The starting design is a 72-residue minibinder with three helices, set against a carboxymuconolactone decarboxylase family protein from Bryobacterales. All structures and binding effects here are model predictions, and experiments might show something different.

Target sequence: MQDTLPRWLAEFQKKQPEVWRAFEALGQACHESGPLDEKTRRLVKLGIAIALRQEGAVHSAVRNAVNSGITEAELYHAAILSITTIGWPGAYAAMTWIEEALERRGAGDIPEG

Starting binder sequence: SKPFSPKNLNDEELKRFFRRVFYKFFKYNGPEAGASLSEEEIDEFIDYFISWWKENYKGRDDDEDDYDYFFQ

The binder's first helix lies along a helical face of the target, with Val21 and Phe25 against a largely hydrophobic patch that includes target Ile80, Trp88, Tyr92 and Met95. Binder Arg20 and Lys24 form salt bridges with the glutamates beside it, Glu72, Glu99 and Glu103. The second helix brings aromatic side chains to target Pro89, Tyr92 and Ala93, and the third reaches target Trp8. Each round mutates the parent sequence, meaning the best design so far.

Round 1 checks F4L, S5T, F45Q and D62N in silico, and the set looks like a large downgrade. The variant cannot be placed reliably on the target. In the parent sequence, Phe4 rests against target Glu100 and Glu103, and Phe45 against target Tyr92. Losing these rings may outweigh any relief from removing binder Asp62's charge near target Glu55.

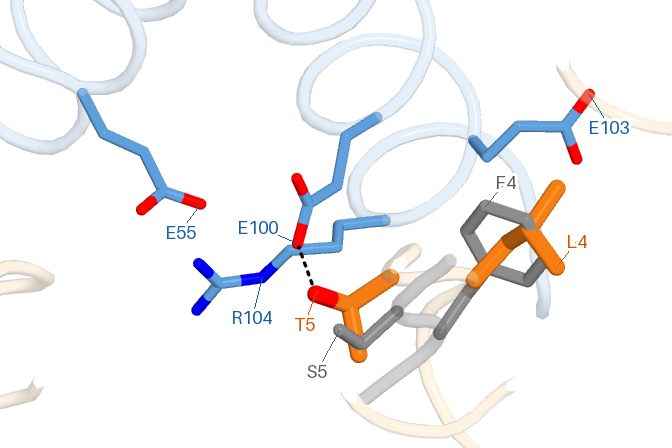
F4L and S5T near target Glu55, Glu100, Glu103 and Arg104, with old side chains in gray, new ones in orange and target residues in blue. The close-ups each come from a single predicted structure, whose polar contacts are dashed; some don't hold up in repeat predictions, and the text doesn't count them.

In round 2, F4M, R20L, K27M and Q72M are predicted to make binding far worse. Again no dependable pose emerges. Leucine and methionine cannot keep the salt bridges from binder Arg20 to target Glu99 and Glu103, or from binder Lys27 to target Glu112. Removing positive charge opposite an acidic surface is a plausible cost, though the Phe4 ring goes too.

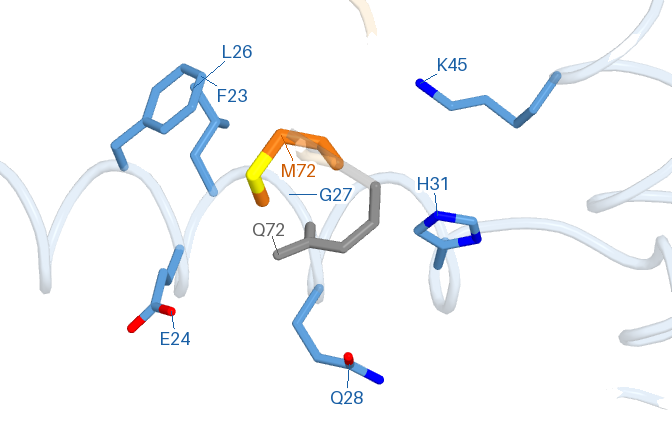
Q72M beside target Phe23, Glu24, His31 and Lys45.

Against the parent sequence, round 3's P6Q, F25M and D66E are predicted to give a better binder. Binder Pro6 simply lies against target Glu100, whereas Gln6 hydrogen-bonds to both Glu100 and Thr96. Flexible Met25 keeps the old phenylalanine's contacts with target Ile80, Trp88 and Met95, exchanging Ile83 for Tyr92. Binder Glu66 stays against target Trp8 without the aspartate's hydrogen bond. The bonds at position 6 are an appealing explanation, but the mutations are only tested together. All three carry forward.

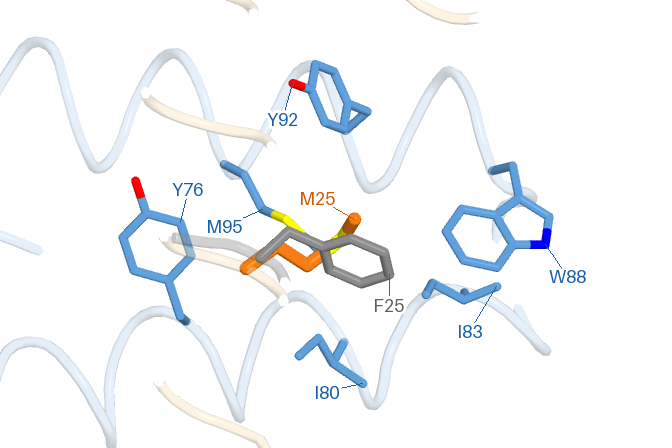
F25M among target Tyr76, Ile80, Ile83, Trp88, Tyr92 and Met95.

For round 4, consider Q6W with K27N, which sharply weakens modelled binding. Binder Trp6 still bonds to target Thr96, but loses glutamine's bonds to the Thr96 backbone and from its side chain to Glu100. Binder Asn27 gives up the salt bridge to target Glu112, and Tyr28 loses its hydrogen bond to target Glu72. The added bulk seems a poor exchange for these polar links.

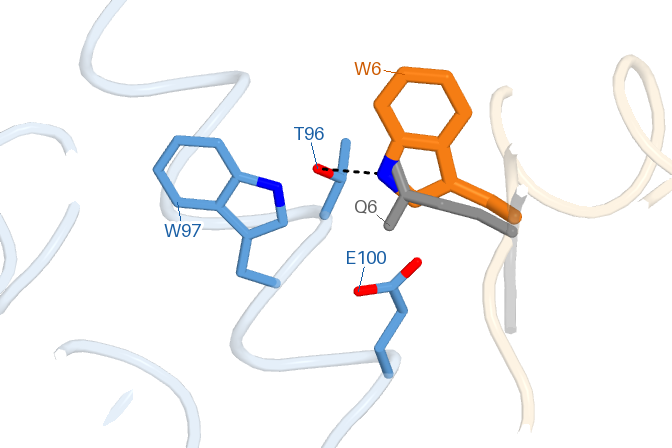
Q6W beside target Thr96, Trp97 and Glu100.

Next to the parent sequence, the round 5 variant, Y28H, F49V, E64D and E66P, is predicted to bind about equally well. Binder His28 drops the bond to target Glu72 and the contact with Tyr76. Val49 keeps target Tyr92 but no longer reaches Pro89, Ala93 or Thr96. Asp64 loses its links to target His59 and Arg104, while Pro66 remains against target Trp8. New contacts from binder Phe18, Lys24 and Met25 may compensate. The parent sequence stays.

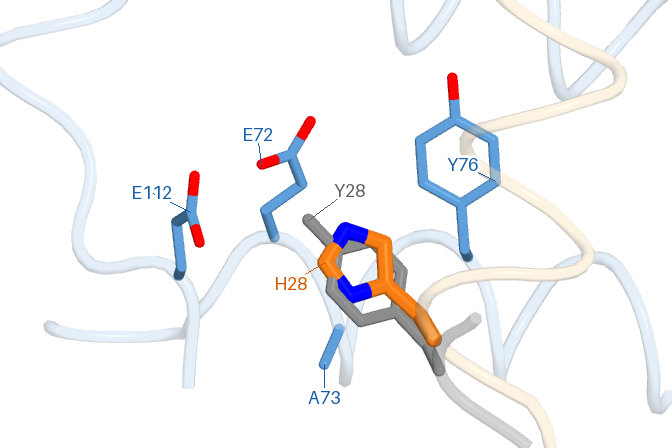
Y28H near target Glu72, Ala73, Tyr76 and Glu112.

Round 6 tries K24F, Y48E and R60S, and in silico this is a steep step down. The complex has no trustworthy pose. Binder Lys24 normally bridges target Glu72 and Glu99 while lying along Tyr76, and phenylalanine cannot supply that charge. Y48E also puts an acid where a ring met target Pro89. Either could matter, whereas binder Arg60 only grazed target Arg53.

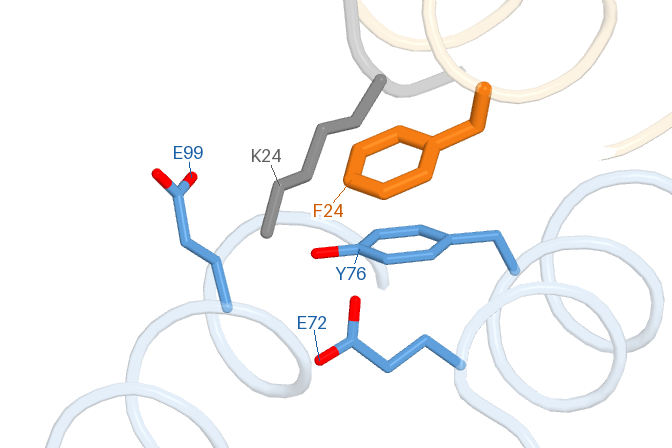
K24F with target Glu72, Tyr76 and Glu99.

With F17M, F18S and Y67A in round 7, the binder is expected to hold the target far less well. Its placement becomes uncertain. In the parent sequence, Phe17 covers target Thr96, Glu99 and Glu100, Phe18 also meets Thr96, and Tyr67 hydrogen-bonds to target Gln54. Stripping these rings together probably costs contact surface and may destabilize the binder's own fold.

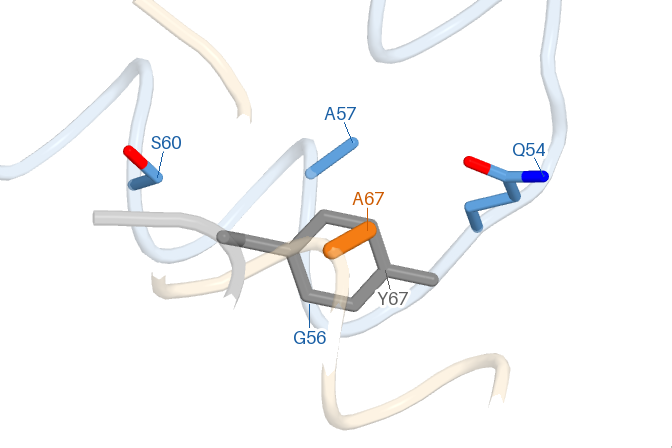
Y67A near target Gln54, Gly56, Ala57 and Ser60.

Round 8's Q6P, Y28V and E66A are predicted to leave a much poorer binder than the parent sequence. Proline cannot make binder Gln6's hydrogen bonds to target Thr96 and Glu100, valine lacks Tyr28's hydroxyl for target Glu72, and alanine at 66 offers less surface to target Trp8. With no reliable pose, the new contacts are unknown and the loss cannot be assigned.

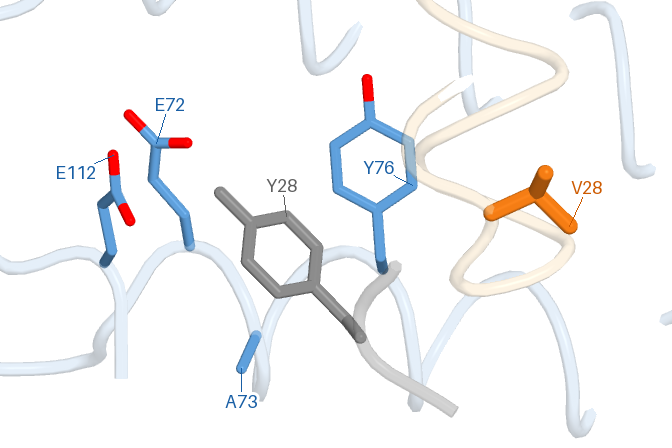
Y28V near target Glu72, Ala73, Tyr76 and Glu112, with the variant laid onto the earlier design's pose.

Round 9 brings Y28S, F45A and E64A, which weaken predicted binding. Binder Ser28 no longer holds target Glu72, Ala73 or Tyr76, and Ala45 falls short of target Tyr92. Ala64 loses the links to target His59 and Arg104, but so did Asp64 in round 5 without a net penalty. That points tentatively to the lost packing at 28 and 45.

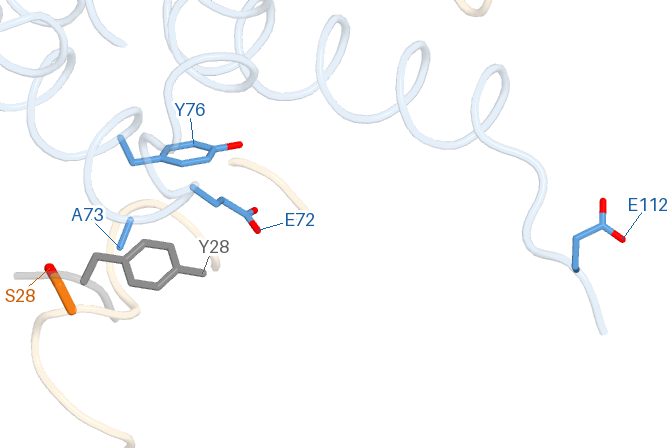
Y28S beside target Glu72, Ala73, Tyr76 and Glu112.

In round 10, the F49M and F71Y variant binds better than the parent sequence in the model. Binder Met49 keeps target Pro89 and Tyr92 while letting go of Ala93 and Thr96. Tyr71 settles against target Ala57, where the phenylalanine had no lasting contact. Binder Phe18 also gains target Tyr92, and Trp52 gains target Gly90, so a more pliable residue at 49 may help its neighbours seat. Both mutations are kept.

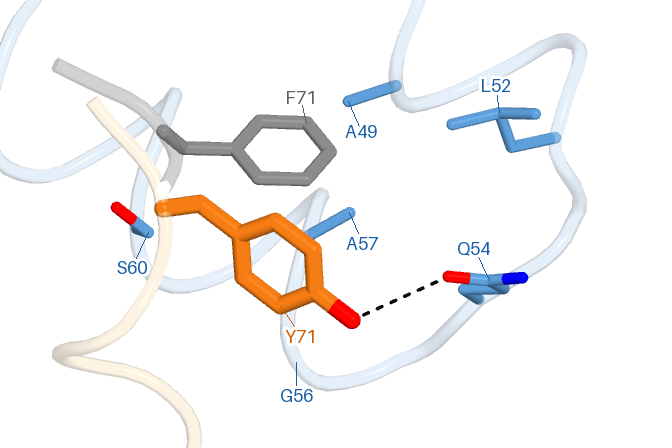
F71Y near target Gln54, Gly56, Ala57 and Ser60.

Round 11 checks R60Q, Y67L and Y71T in silico, and they look like a wash. Binder Thr71 trades the ring's contact with target Ala57 for a backbone hydrogen bond to target Asn64. Positions 60 and 67 make at most glancing contact in this comparison, before or after, which may explain the tolerance. The parent sequence is unchanged.

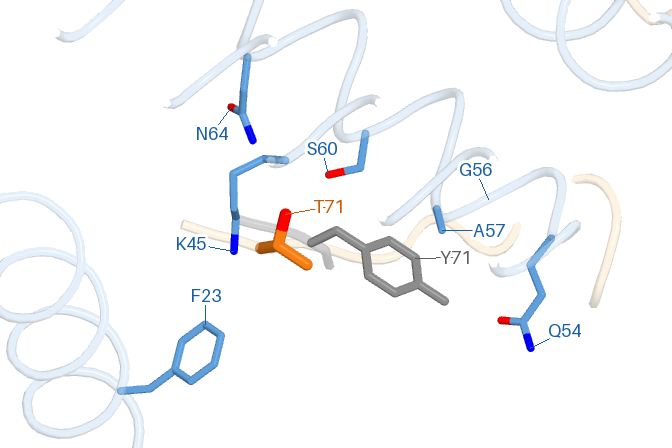
Y71T with target Gln54, Ala57, Ser60 and Asn64.

In round 12, F18Y, N29I and D61P are predicted to improve binding. Binder Tyr18 retains the same contacts with target Tyr92 and Thr96. Ile29 brings a hydrophobic side chain against target Ile80, which asparagine only brushed, and Pro61 removes a negative charge near target Glu55. Binder Tyr57, Asp63 and Glu64 gain hydrogen bonds to target Arg53, Gly56 and His59, respectively. Better packing and less repulsion could both contribute, and all three mutations join the parent sequence.

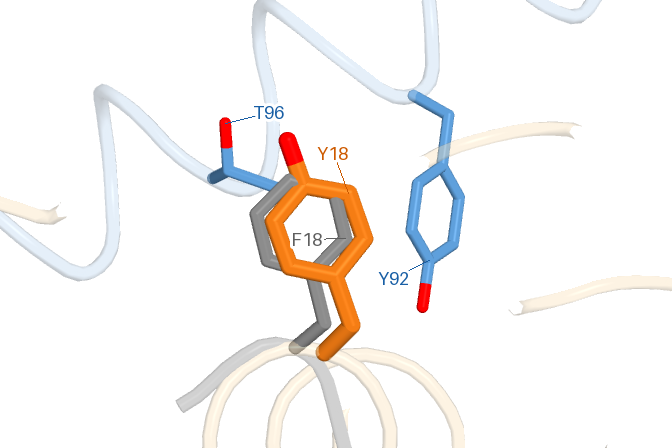
F18Y beside target Tyr92 and Thr96.

Against the parent sequence, round 13's K24R, E64D and Q72F give a poorer binder by prediction. Binder Arg24 preserves lysine's salt bridges. Phe72 gains packing with target Trp20, Phe23 and Glu24 but loses a backbone bond to Arg42. The shorter binder Asp64 loses target His59, Arg63 and Arg104. E64D was part of a neutral set in round 5, so any cost it carries seems to depend on its surroundings.

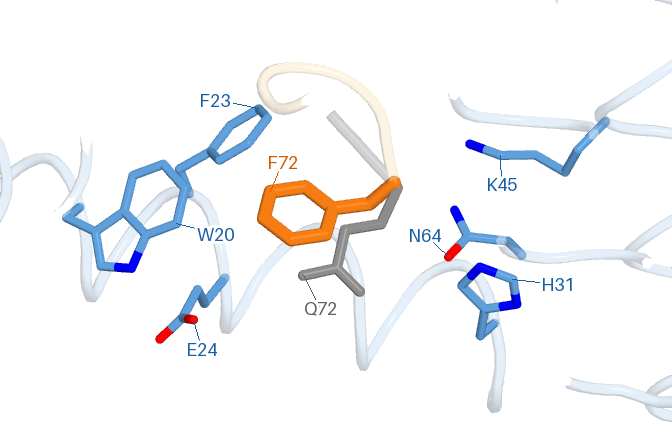
Q72F near target Trp20, Phe23, Glu24 and Lys45.

For round 14, take Y28V, W52D, E55K and Y67S, which together strengthen modelled binding. Binder Val28 gives up target Glu72 but keeps Ala73 and Tyr76 and adds His77 and Ile80, suggesting that a compact hydrophobe fits here. Asp52 still touches target Pro89, Ser67 keeps target Gly56, and binder Lys55 has no lasting target contact. Met49 now reaches target Trp88. Y28V also appeared in round 8's much weaker variant, so the accompanying mutations or the changed parent sequence evidently matter. All four carry forward.

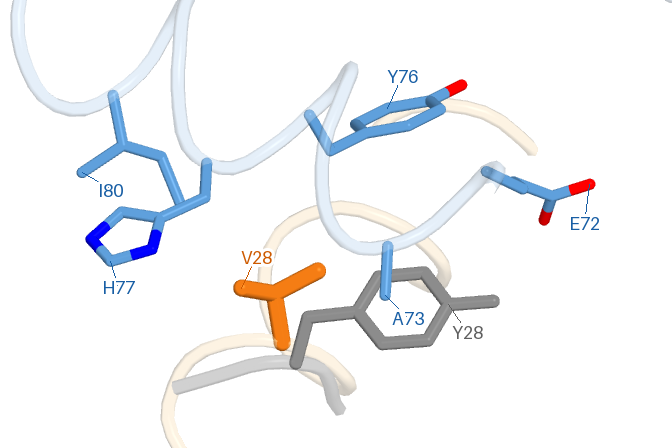
Y28V among target Glu72, Ala73, Tyr76, His77 and Ile80.

Next to the parent sequence, round 15's E12P and D65E variant is expected to bind worse. Neither position holds the target appreciably, yet binder Phe4 moves from target Glu100 and Glu103 to Ala93 and Trp97, and Pro3 leaves target Arg104. A proline in the first helix may redirect the preceding loop, though local contacts do not explain the result.

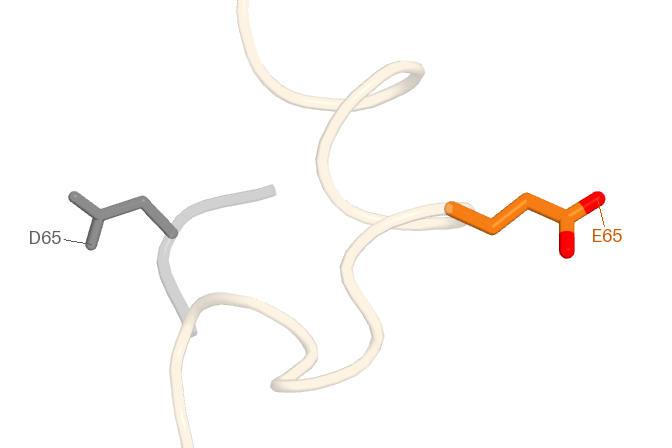
D65E, with the old binder laid onto the new pose and no target residue close enough to be drawn.

Round 16 runs S5T, R20K and D68S in silico, and the result looks about even. Binder Lys20 keeps the salt bridges to target Glu99 and Glu103, consistent with charge being what counts there. Ser68 replaces a salt bridge to target Arg63 with a hydrogen bond and adds a backbone bond to Ser60. Thr5 stays peripheral. None is adopted.

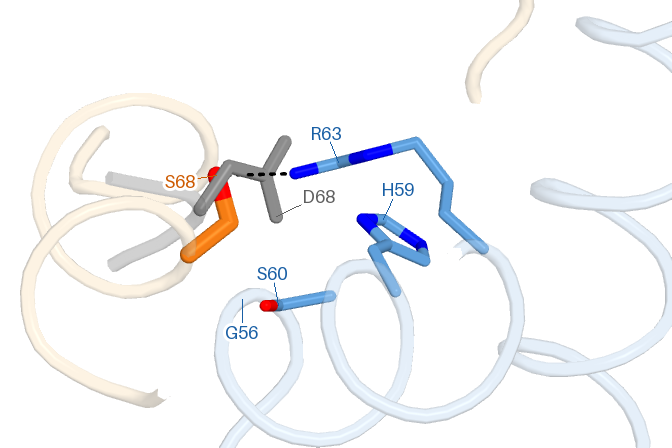
D68S beside target Gly56, His59, Ser60 and Arg63.

In round 17, F4Y, K7F, Y57F and D65N are predicted to make binding far worse. Binder Tyr4 and Phe57 keep their predecessors' contacts, and Asn65 is clear of the target. Phe7 loses lysine's salt bridge to target Glu55, and hydrogen bonds from binder Arg60 to target Arg53 and binder Glu64 to target His59 disappear. The missing charge is a reasonable suspect, although it is not tested alone.

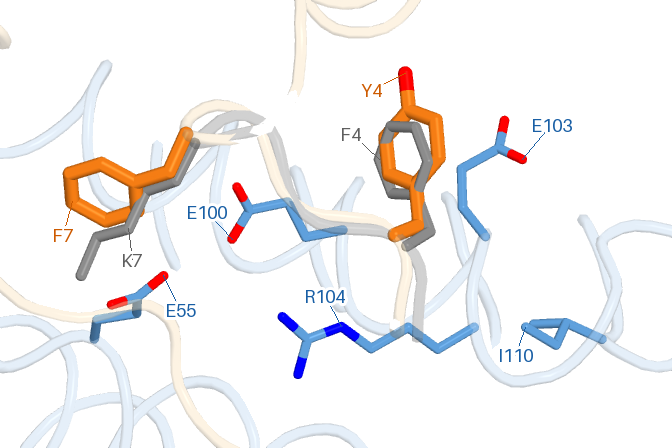
F4Y and K7F near target Glu55, Glu100, Glu103 and Arg104.

The best design overall comes from round 14 and carries P6Q, F18Y, F25M, Y28V, N29I, F49M, W52D, E55K, D61P, D66E, Y67S and F71Y. It is predicted to bind far better than the starting design, with a confidently modelled interface.

Final binder sequence: SKPFSQKNLNDEELKRFYRRVFYKMFKVIGPEAGASLSEEEIDEFIDYMISDWKKNYKGRPDDEDESDYFYQ

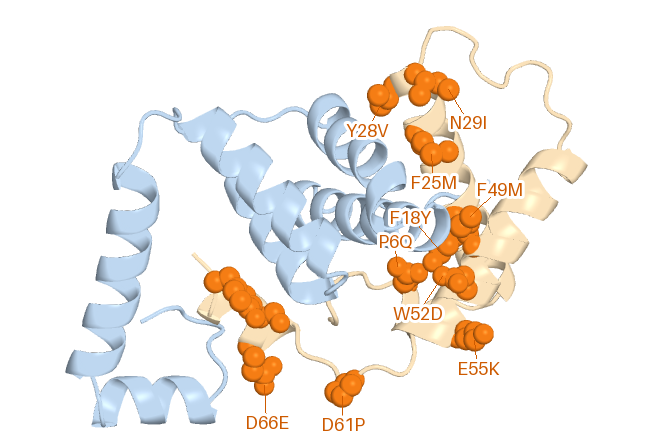
The whole final complex, with the target in pale blue, the binder in pale orange and side chains that differ from the start as orange spheres.

For this target, the predictions favor hydrophobic cover over the patch formed by Tyr76, Ile80, Trp88, Tyr92 and Met95. The binder supplies it with Val21, compact Val28, flexible Met25 and Met49, and rings at 18 and 45, with Phe4 and Phe17 continuing toward target Glu100. Around the patch, they favor positive side chains at binder positions 7, 20 and 24, facing target Glu55, Glu72, Glu99 and Glu103, and a hydrogen-bonding glutamine at 6 for target Thr96 and Glu100. Binder Glu64 suits target His59, Arg63 and Arg104, while positions 67, 68 and 71 appear more forgiving.

The changes to avoid are hydrophobic replacements for those positive residues, the removal of several interface rings at once, very small side chains at both 28 and 45, and possibly proline in the first helix or extra negative charge near target Glu55. Every round combines mutations, so these preferences are inferred from sets and remain uncertain for any single position.